Interviewer: The target is the flagellar protein FliT from Clostridium, with this sequence: MNTLKEYLDNYKNITIDLINNLYCDNLDNIDEFMQKRQNILDDLGHLNSSKKEFNSISNEIELAAIEKRLKDVMIEKKEKLRIEMEKISLSRNANNTYNKNLYGKACVFSKKI

The starting binder is: SVAAESRRLLDVLIDLIRELYPDGDELIAEFRRAYQADPESMRDYFRDLVNEAPDAVIEKRFPGGALESLNAYLAEWDGPGGSPLDRLLAADD

The predicted pose of the binder on its target:
Amino acid sequence: MNTLKEYLDNYKNITIDLINNLYCDNLDNIDEFMQKRQNILDDLGHLNSSKKEFNSISNEIELAAIEKRLKDVMIEKKEKLRIEMEKISLSRNANNTYNKNLYGKACVFSKKI
Amino acid sequence: SVAAESRRLLDVLIDLIRELYPDGDELIAEFRRAYQADPESMRDYFRDLVNEAPDAVIEKRFPGGALESLNAYLAEWDGPGGSPLDRLLAADD
Repeated sequence: MNTLKEYLDNYKNITIDLINNLYCDNLDNIDEFMQKRQNILDDLGHLNSSKKEFNSISNEIELAAIEKRLKDVMIEKKEKLRIEMEKISLSRNANNTYNKNLYGKACVFSKKI
Repeated sequence: SVAAESRRLLDVLIDLIRELYPDGDELIAEFRRAYQADPESMRDYFRDLVNEAPDAVIEKRFPGGALESLNAYLAEWDGPGGSPLDRLLAADD
């Protein structure tokens, strides 16, 4: 059984899971996923594996492409979240200044679909 | 795209309505109908509902901690060592 292969497969699977959670706007566990990834990288740093074997397995499972995909998805979600939070902050600051009637289904219904 | 953004806003609206109104099924149905009739209207409804929601409900759906985390990881990634994986490979040299 190849211990290096098992670590790299796990790293890939955790990374795919993070990508899927980002796509679904499940943002609560980003730090947990990144910590799981880092734990595997720390363990890999302690292995007496050859760099050639590492590169061979990484190429076979396309690990660099998955890592780049995670970066691209994180950039996209960061920008969308930043823009939405800016819009929310600006809107709520104006509302706090002029209007205190923020309760109940009646306000939403009065702006009826 | 506009269609994808409008669908995403509808999903957020539904999440917020369920947090604000535990028995809000009729209101959810009305927003789904409005989405089918005019997807672009979701932007205005999103703005209005977000302005009415308590801060805790907004923070649950749009966690500022997640934005801080994404910023920090990407800033580290853009640093001279590259991705966490790239830094591991460089450290072996």

Designer: Every structure and outcome here is a computed prediction, and none is a measurement.

Interviewer: What does V50Y+L89W do to the starting binder?

Designer: Binder Val50 contacts target Ile88 and Arg92, while binder Leu89 rests on target Phe54. Predicted binding is weaker, so the start remains the template, the design each variant builds on. No reliable complex emerges, though the large rings may crowd these sites.

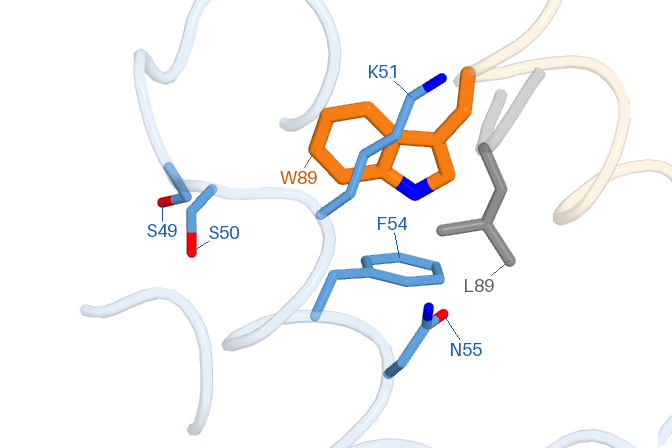
L89W near target Lys51, Phe54 and Asn55, with the old side chain gray, the new one orange and target residues blue. Only one of the repeated predictions is pictured each time, with dashes for its possible hydrogen bonds; the description keeps to bonds found in a majority of the models.

Interviewer: And G64F+S69H+L85V?

Designer: Binder Gly64 grazes target Met85, binder Ser69 hydrogen-bonds to target Asp31, and binder Leu85 lies against target Phe54, Leu63 and Glu67. The set is expected to hurt badly. The binder's placement becomes uncertain; perhaps the loop needs glycine's flexibility, or valine reaches too little of the target.

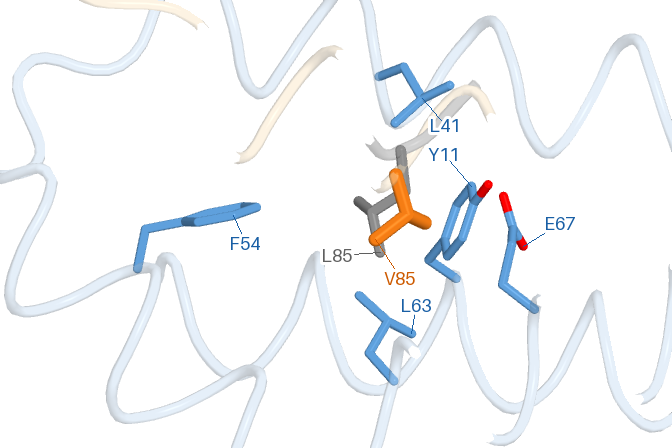
L85V beside target Tyr11, Phe54, Leu63 and Glu67.

Interviewer: What about R8A+L67Y+W77F?

Designer: Binder Arg8 forms a salt bridge with target Glu84. In binder helix 5, Leu67 meets the target around Leu81, and Trp77 covers target Glu67, Leu70, Lys71 and Met74. Predicted binding is much weaker. Without a dependable structure, I can only suspect that resizing these helix residues spoils their fit.

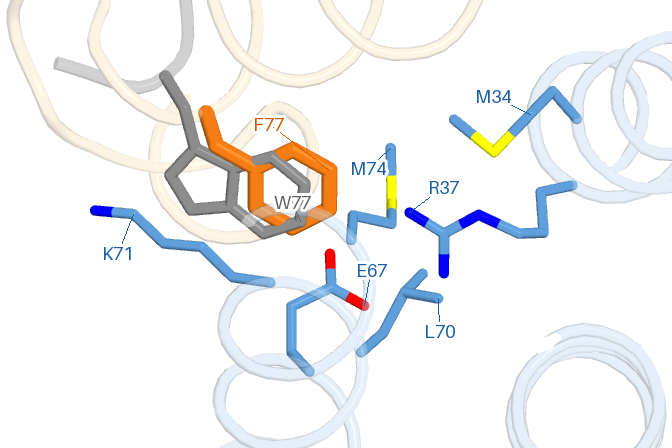
W77F among target Glu67, Leu70, Lys71 and Met74.

Interviewer: How does S69R+P84F fare?

Designer: Binder Ser69 bonds to target Asp31, and binder Pro84 skims the target around Arg37 and Leu41. The pair is predicted to be very harmful, leaving the arrangement unresolved. Arginine could in principle pair with aspartate, but either new side chain may be too bulky.

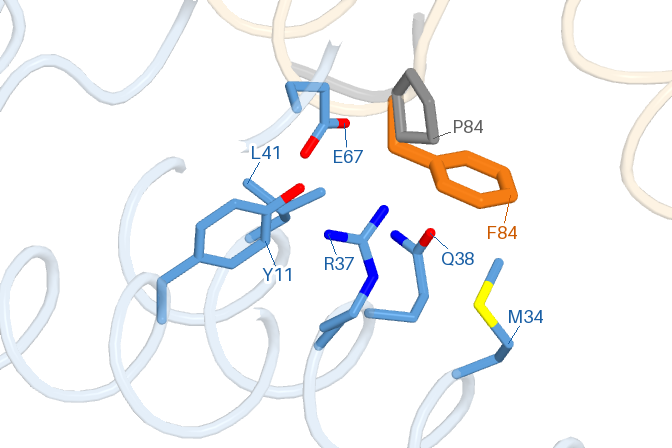
P84F near target Tyr11, Arg37, Gln38 and Leu41.

Interviewer: What happens with R8A+A34Q+W77F?

Designer: Binder Ala34 has no lasting partner, while binder Arg8 and Trp77 hold the contacts I described. Predicted binding is weaker. Binder Ala8 loses the salt bridge, Gln34 stays free, and the smaller Phe77 no longer reaches target Met74. The steeper drop with R8A+L67Y+W77F suggests that L67Y carries its own cost.

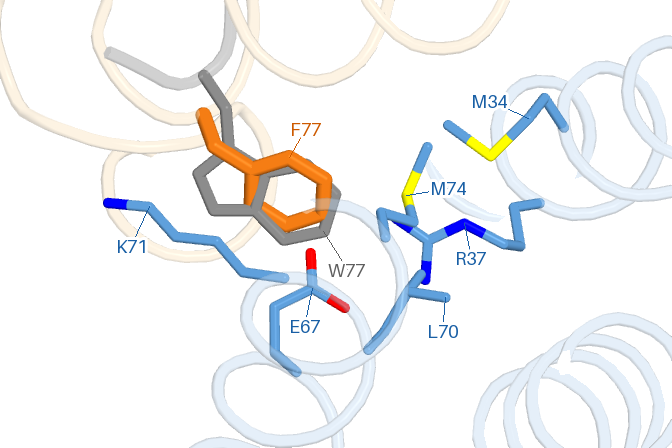
W77F with target Leu70, Lys71 and Met74.

Interviewer: And V50W+A53M?

Designer: Binder Val50 and Ala53 hydrogen-bond through their backbones to target Arg92, and the valine also touches target Ile88. This is expected to hurt greatly, and no trustworthy complex results. Both variants with a ring at binder position 50 lose, hinting at limited room, though neither isolates it.

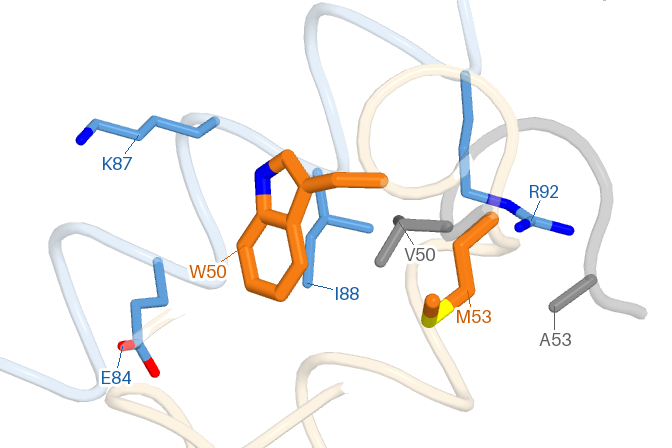
V50W+A53M laid onto the template's pose, near target Ile88 and Arg92.

Interviewer: What comes of E30R+W77F+P84F?

Designer: Binder Glu30 touches target Ile113, while binder Trp77 and, lightly, Pro84 meet the surface around target Glu67. Predicted binding falls sharply, with no clear placement to explain it. W77F and P84F recur from other losing variants, but the charge reversal could also matter.

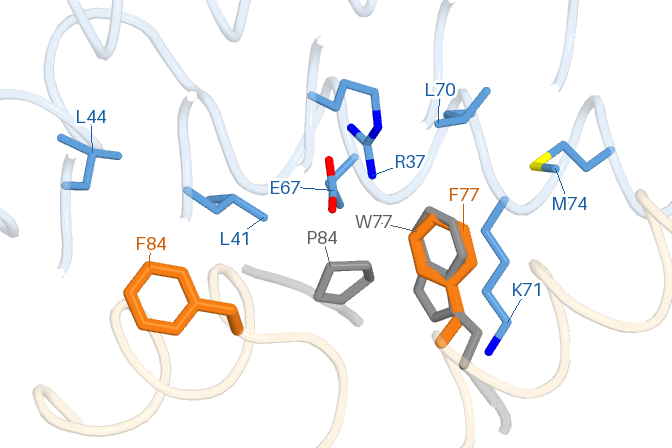
W77F+P84F near target Arg37, Leu41, Glu67 and Met74.

Interviewer: How about N51P+E52N+W77E?

Designer: Binder Asn51 hydrogen-bonds to target Ser91, binder Glu52 brushes the target's tail, and binder Trp77 covers target Leu70 and Met74. These replacements are predicted to be severely harmful. The geometry is uncertain, but proline may disrupt binder helix 3, and glutamate probably suits that nonpolar patch poorly, especially beside target Glu67.

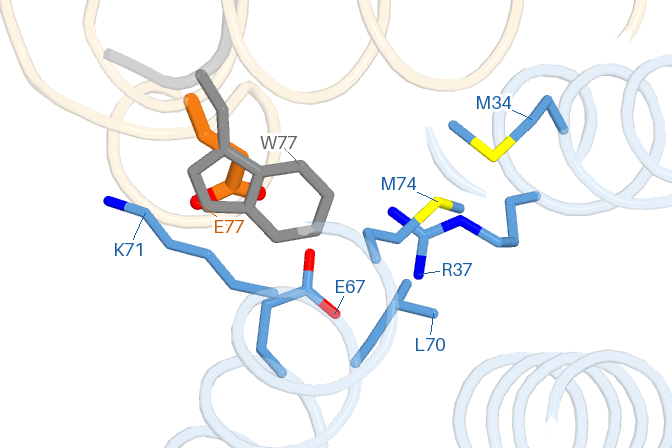
W77E facing target Glu67, Leu70, Lys71 and Met74.

Interviewer: What does A34L+P54D+R61V do?

Designer: Binder Ala34 is free, binder Pro54 grazes target Arg92, and binder Arg61 forms a salt bridge with target Asp25. Predicted binding weakens. Binder Asp54 still only grazes that arginine, and neither Leu34 nor Val61 finds a partner. The binder shifts, possibly because the salt bridge is gone.

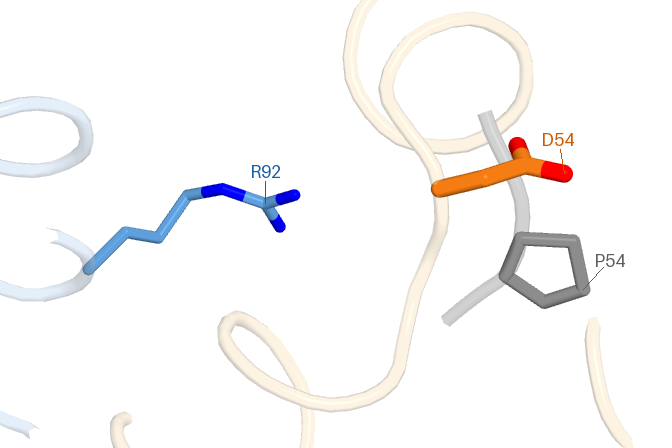
P54D near target Arg92, with the old binder laid onto the new pose.

Interviewer: And A34G+F62K+L85K?

Designer: Besides the free binder Ala34, this changes binder Phe62, on target Leu81, Glu84 and Ile88, and binder Leu85, by target Phe54 and Leu63. It is expected to hurt a great deal. No convincing complex forms, plausibly because charged lysines replace hydrophobic contacts; glycine may also loosen binder helix 2.

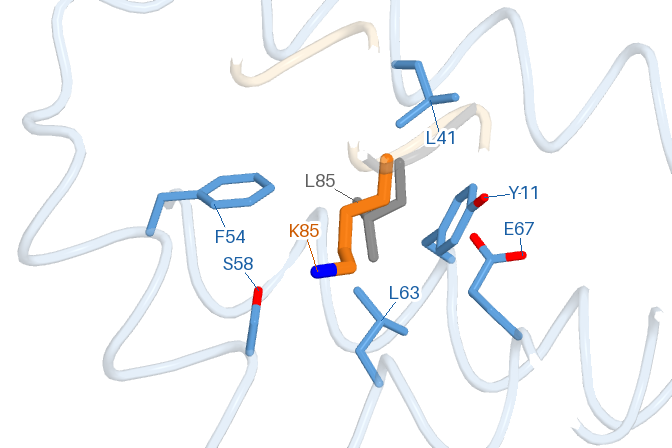
L85K among target Tyr11, Leu41, Phe54 and Leu63.

Interviewer: What about R47Y+F62Y+N71D?

Designer: Binder Arg47 hardly reaches target Ser91, binder Phe62 lies by target Glu84, and binder Asn71 touches target Lys78. Predicted binding is stronger, and this becomes the template. Binder Tyr47 lies along target Lys87, Ile88 and Ser91. Binder Tyr62 keeps the ring's contacts, adds target Met85 and hydrogen-bonds to target Glu84, while binder Asp71 forms a salt bridge with target Lys78. Any of these could contribute.

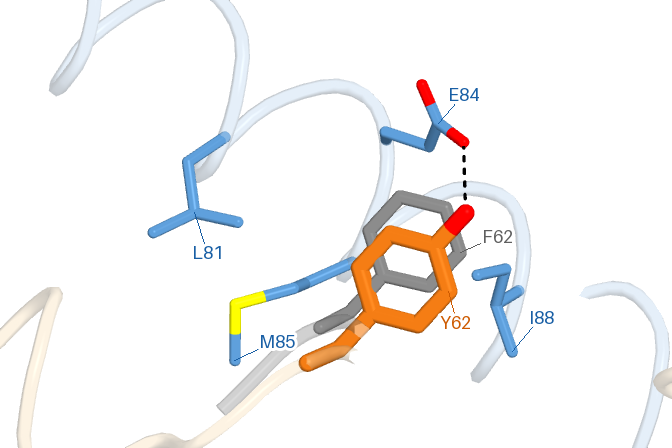
F62Y beside target Leu81, Glu84, Met85 and Ile88.

Interviewer: On that template, how does E30W+N51Q+L88N fare?

Designer: Binder Glu30 touches target Ile113, binder Asn51 bonds to target Ser91 and Arg92, and binder Leu88 rests on target Leu41 and Phe54. Predicted binding is far weaker. The binder moves: its Trp30 meets target Ser110, its Gln51 has no partner, and its Asn88 bonds to the backbone of target Leu41. That bond probably cannot repay the lost leucine and asparagine contacts.

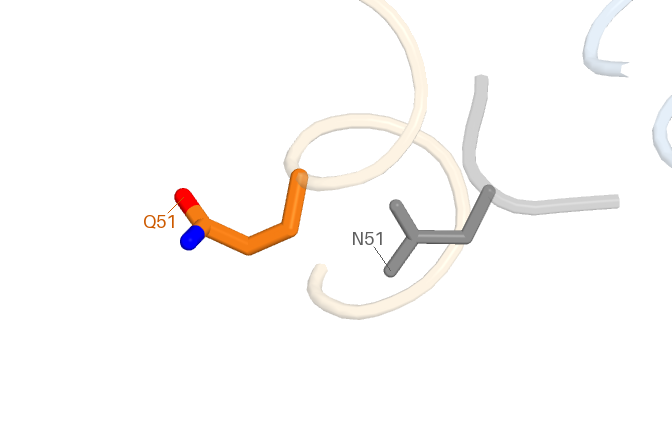
N51Q with the old binder laid onto the new pose and no target residue close enough to draw.

Interviewer: And L67F+D78T+L85Y?

Designer: Binder Leu67 touches target Lys78, Leu81 and Arg82, and binder Asp78 pairs with target Lys71. Binder Leu85 now meets target Tyr11, Leu63 and Glu67. The variant is predicted to be harmful. Both rings keep the leucines' partners, and the tyrosine adds target Phe54 and Ala64, but threonine gives up the salt bridge, which may outweigh that packing.

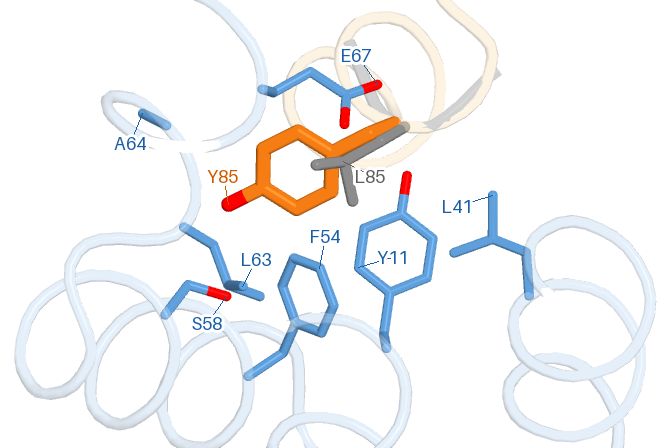
L85Y among target Tyr11, Phe54, Leu63 and Ala64.

Interviewer: What happens with I17T+L85M?

Designer: Binder Ile17 has no lasting target contact, and binder Leu85 sits as just described. The pair is predicted to be helpful and is carried into the template. Binder Thr17 stays free, while Met85 settles against target Tyr11, Leu41 and Phe54. A flexible, nonpolar chain may fit there better than valine, lysine or tyrosine, although neither replacement is isolated. Elsewhere, binder Arg8 gains target Tyr23, and binder Tyr62 leaves target Glu84.

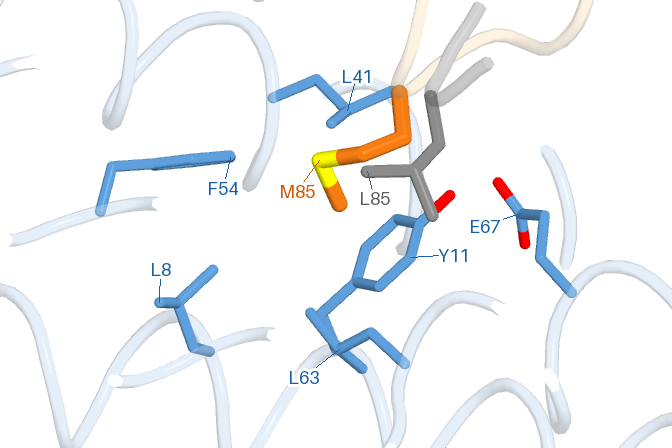
L85M near target Tyr11, Leu41 and Phe54.

Interviewer: How about D11W+A53Y?

Designer: Binder Asp11 hydrogen-bonds to target Tyr23, and the backbone of binder Ala53 to target Arg92. This is expected to hurt severely. The binder shifts, with its Trp11 off the target and its Tyr53 on target Phe109. Binder Arg8 also loses target Tyr23 and Asp25, suggesting that the added bulk dislodges helix 1.

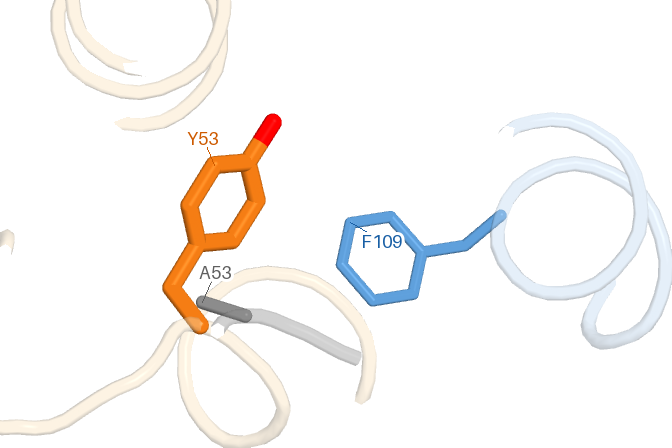
A53Y near target Phe109, with the old binder laid onto the new pose.

Interviewer: What does D15E+N51D+Y62E do?

Designer: Binder Asp15, Asn51 and Tyr62 hydrogen-bond to target Asn26, Ser91 and Asp25, respectively, and the ring covers target Leu81, Met85 and Ile88. Predicted binding is much weaker. The binder is displaced, and none of the new residues holds a contact. Binder Glu62 lacks the ring and may be repelled by target Asp25.

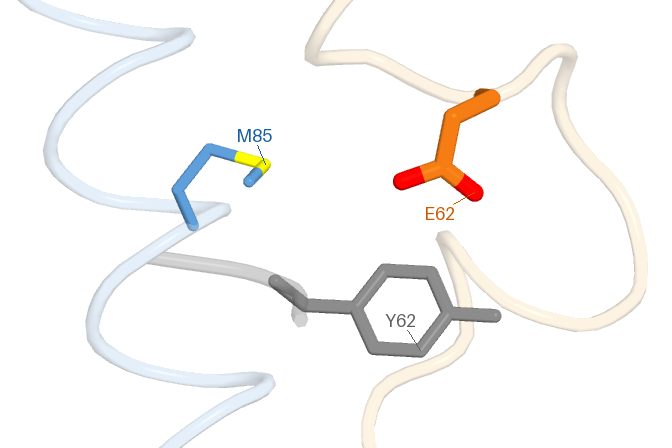
Y62E near target Met85, with the old binder laid onto the new pose.

Interviewer: And D15L+D55Y?

Designer: Binder Asp15 bonds to target Asn26, and binder Asp55 forms a salt bridge with target Arg92. The pair is predicted to be highly harmful. In a shifted complex, binder Leu15 has no partner, while Tyr55 lies against target Arg92 and hydrogen-bonds to it. That is probably a poor substitute for the aspartates' polar contacts.

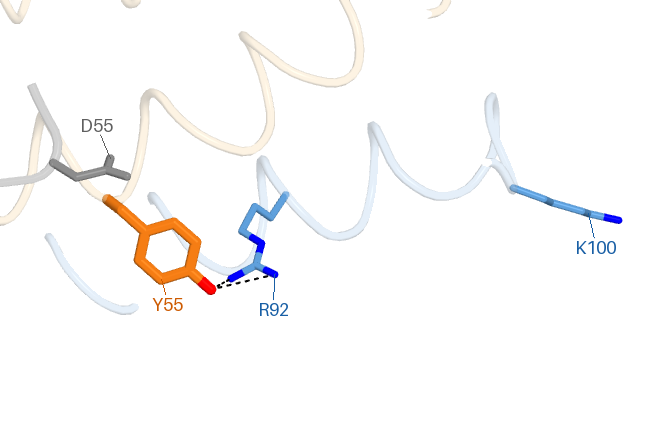
D55Y beside target Arg92 and Lys100.

Interviewer: What about D15Y+Y47W+S83Y?

Designer: Binder Asp15 bonds to target Asn26, binder Tyr47 lies along target Lys87, Ile88 and Ser91, and binder Ser83 skims target Glu67. Predicted binding is far weaker. No reliable structure shows why, though every variant replacing binder Asp15 fares badly, always alongside other changes.

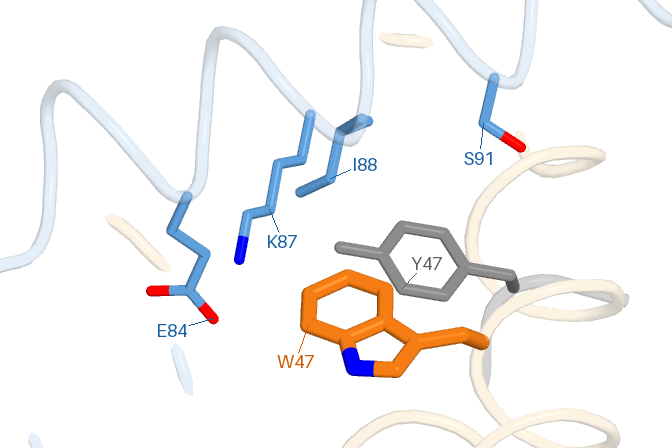
Y47W laid onto the template's pose, near target Lys87, Ile88 and Ser91.

Interviewer: Which design is best overall?

Designer: The template carrying I17T+R47Y+F62Y+N71D+L85M, with a confidently modelled interface and much stronger predicted binding than the start. Its sequence is: SVAAESRRLLDVLIDLTRELYPDGDELIAEFRRAYQADPESMRDYFYDLVNEAPDAVIEKRYPGGALESLDAYLAEWDGPGGSPMDRLLAADD

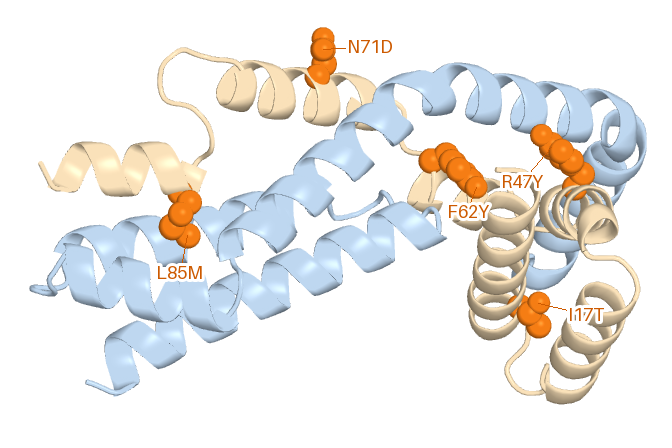
The final complex, with the target pale blue, the binder pale orange and side chains that differ from the start as orange spheres.

Interviewer: What does this target want from a binder?

Designer: The predictions favor a hydrophobic face on binder helix 5, made of Leu67, Leu70, Tyr73, Leu74 and Trp77, against the target surface around Ile30, Met74 and Leu81. Alongside it, binder Asp71 and Asp78 pair with target Lys78 and Lys71. They also favor flexible, nonpolar binder Met85, with Leu88 and Leu89, on the target's Leu41 and Phe54 patch, and binder tyrosines at 47 and 62 with compact Val50 around target Ile88.

Polar side chains complete the fit: binder Arg8, Asp11 and Asp15 meet the target stretch from Tyr23 to Asn26, while binder Asn51, Asp55 and Ser69 hold target Ser91, Arg92 and Asp31. Since replacements come in groups, single-position lessons remain inferences. Still, the predictions argue against rings at binder positions 50, 67 and 84, charges at 62, 77 and 85, shrinking Trp77, and giving up the aspartates' polar contacts.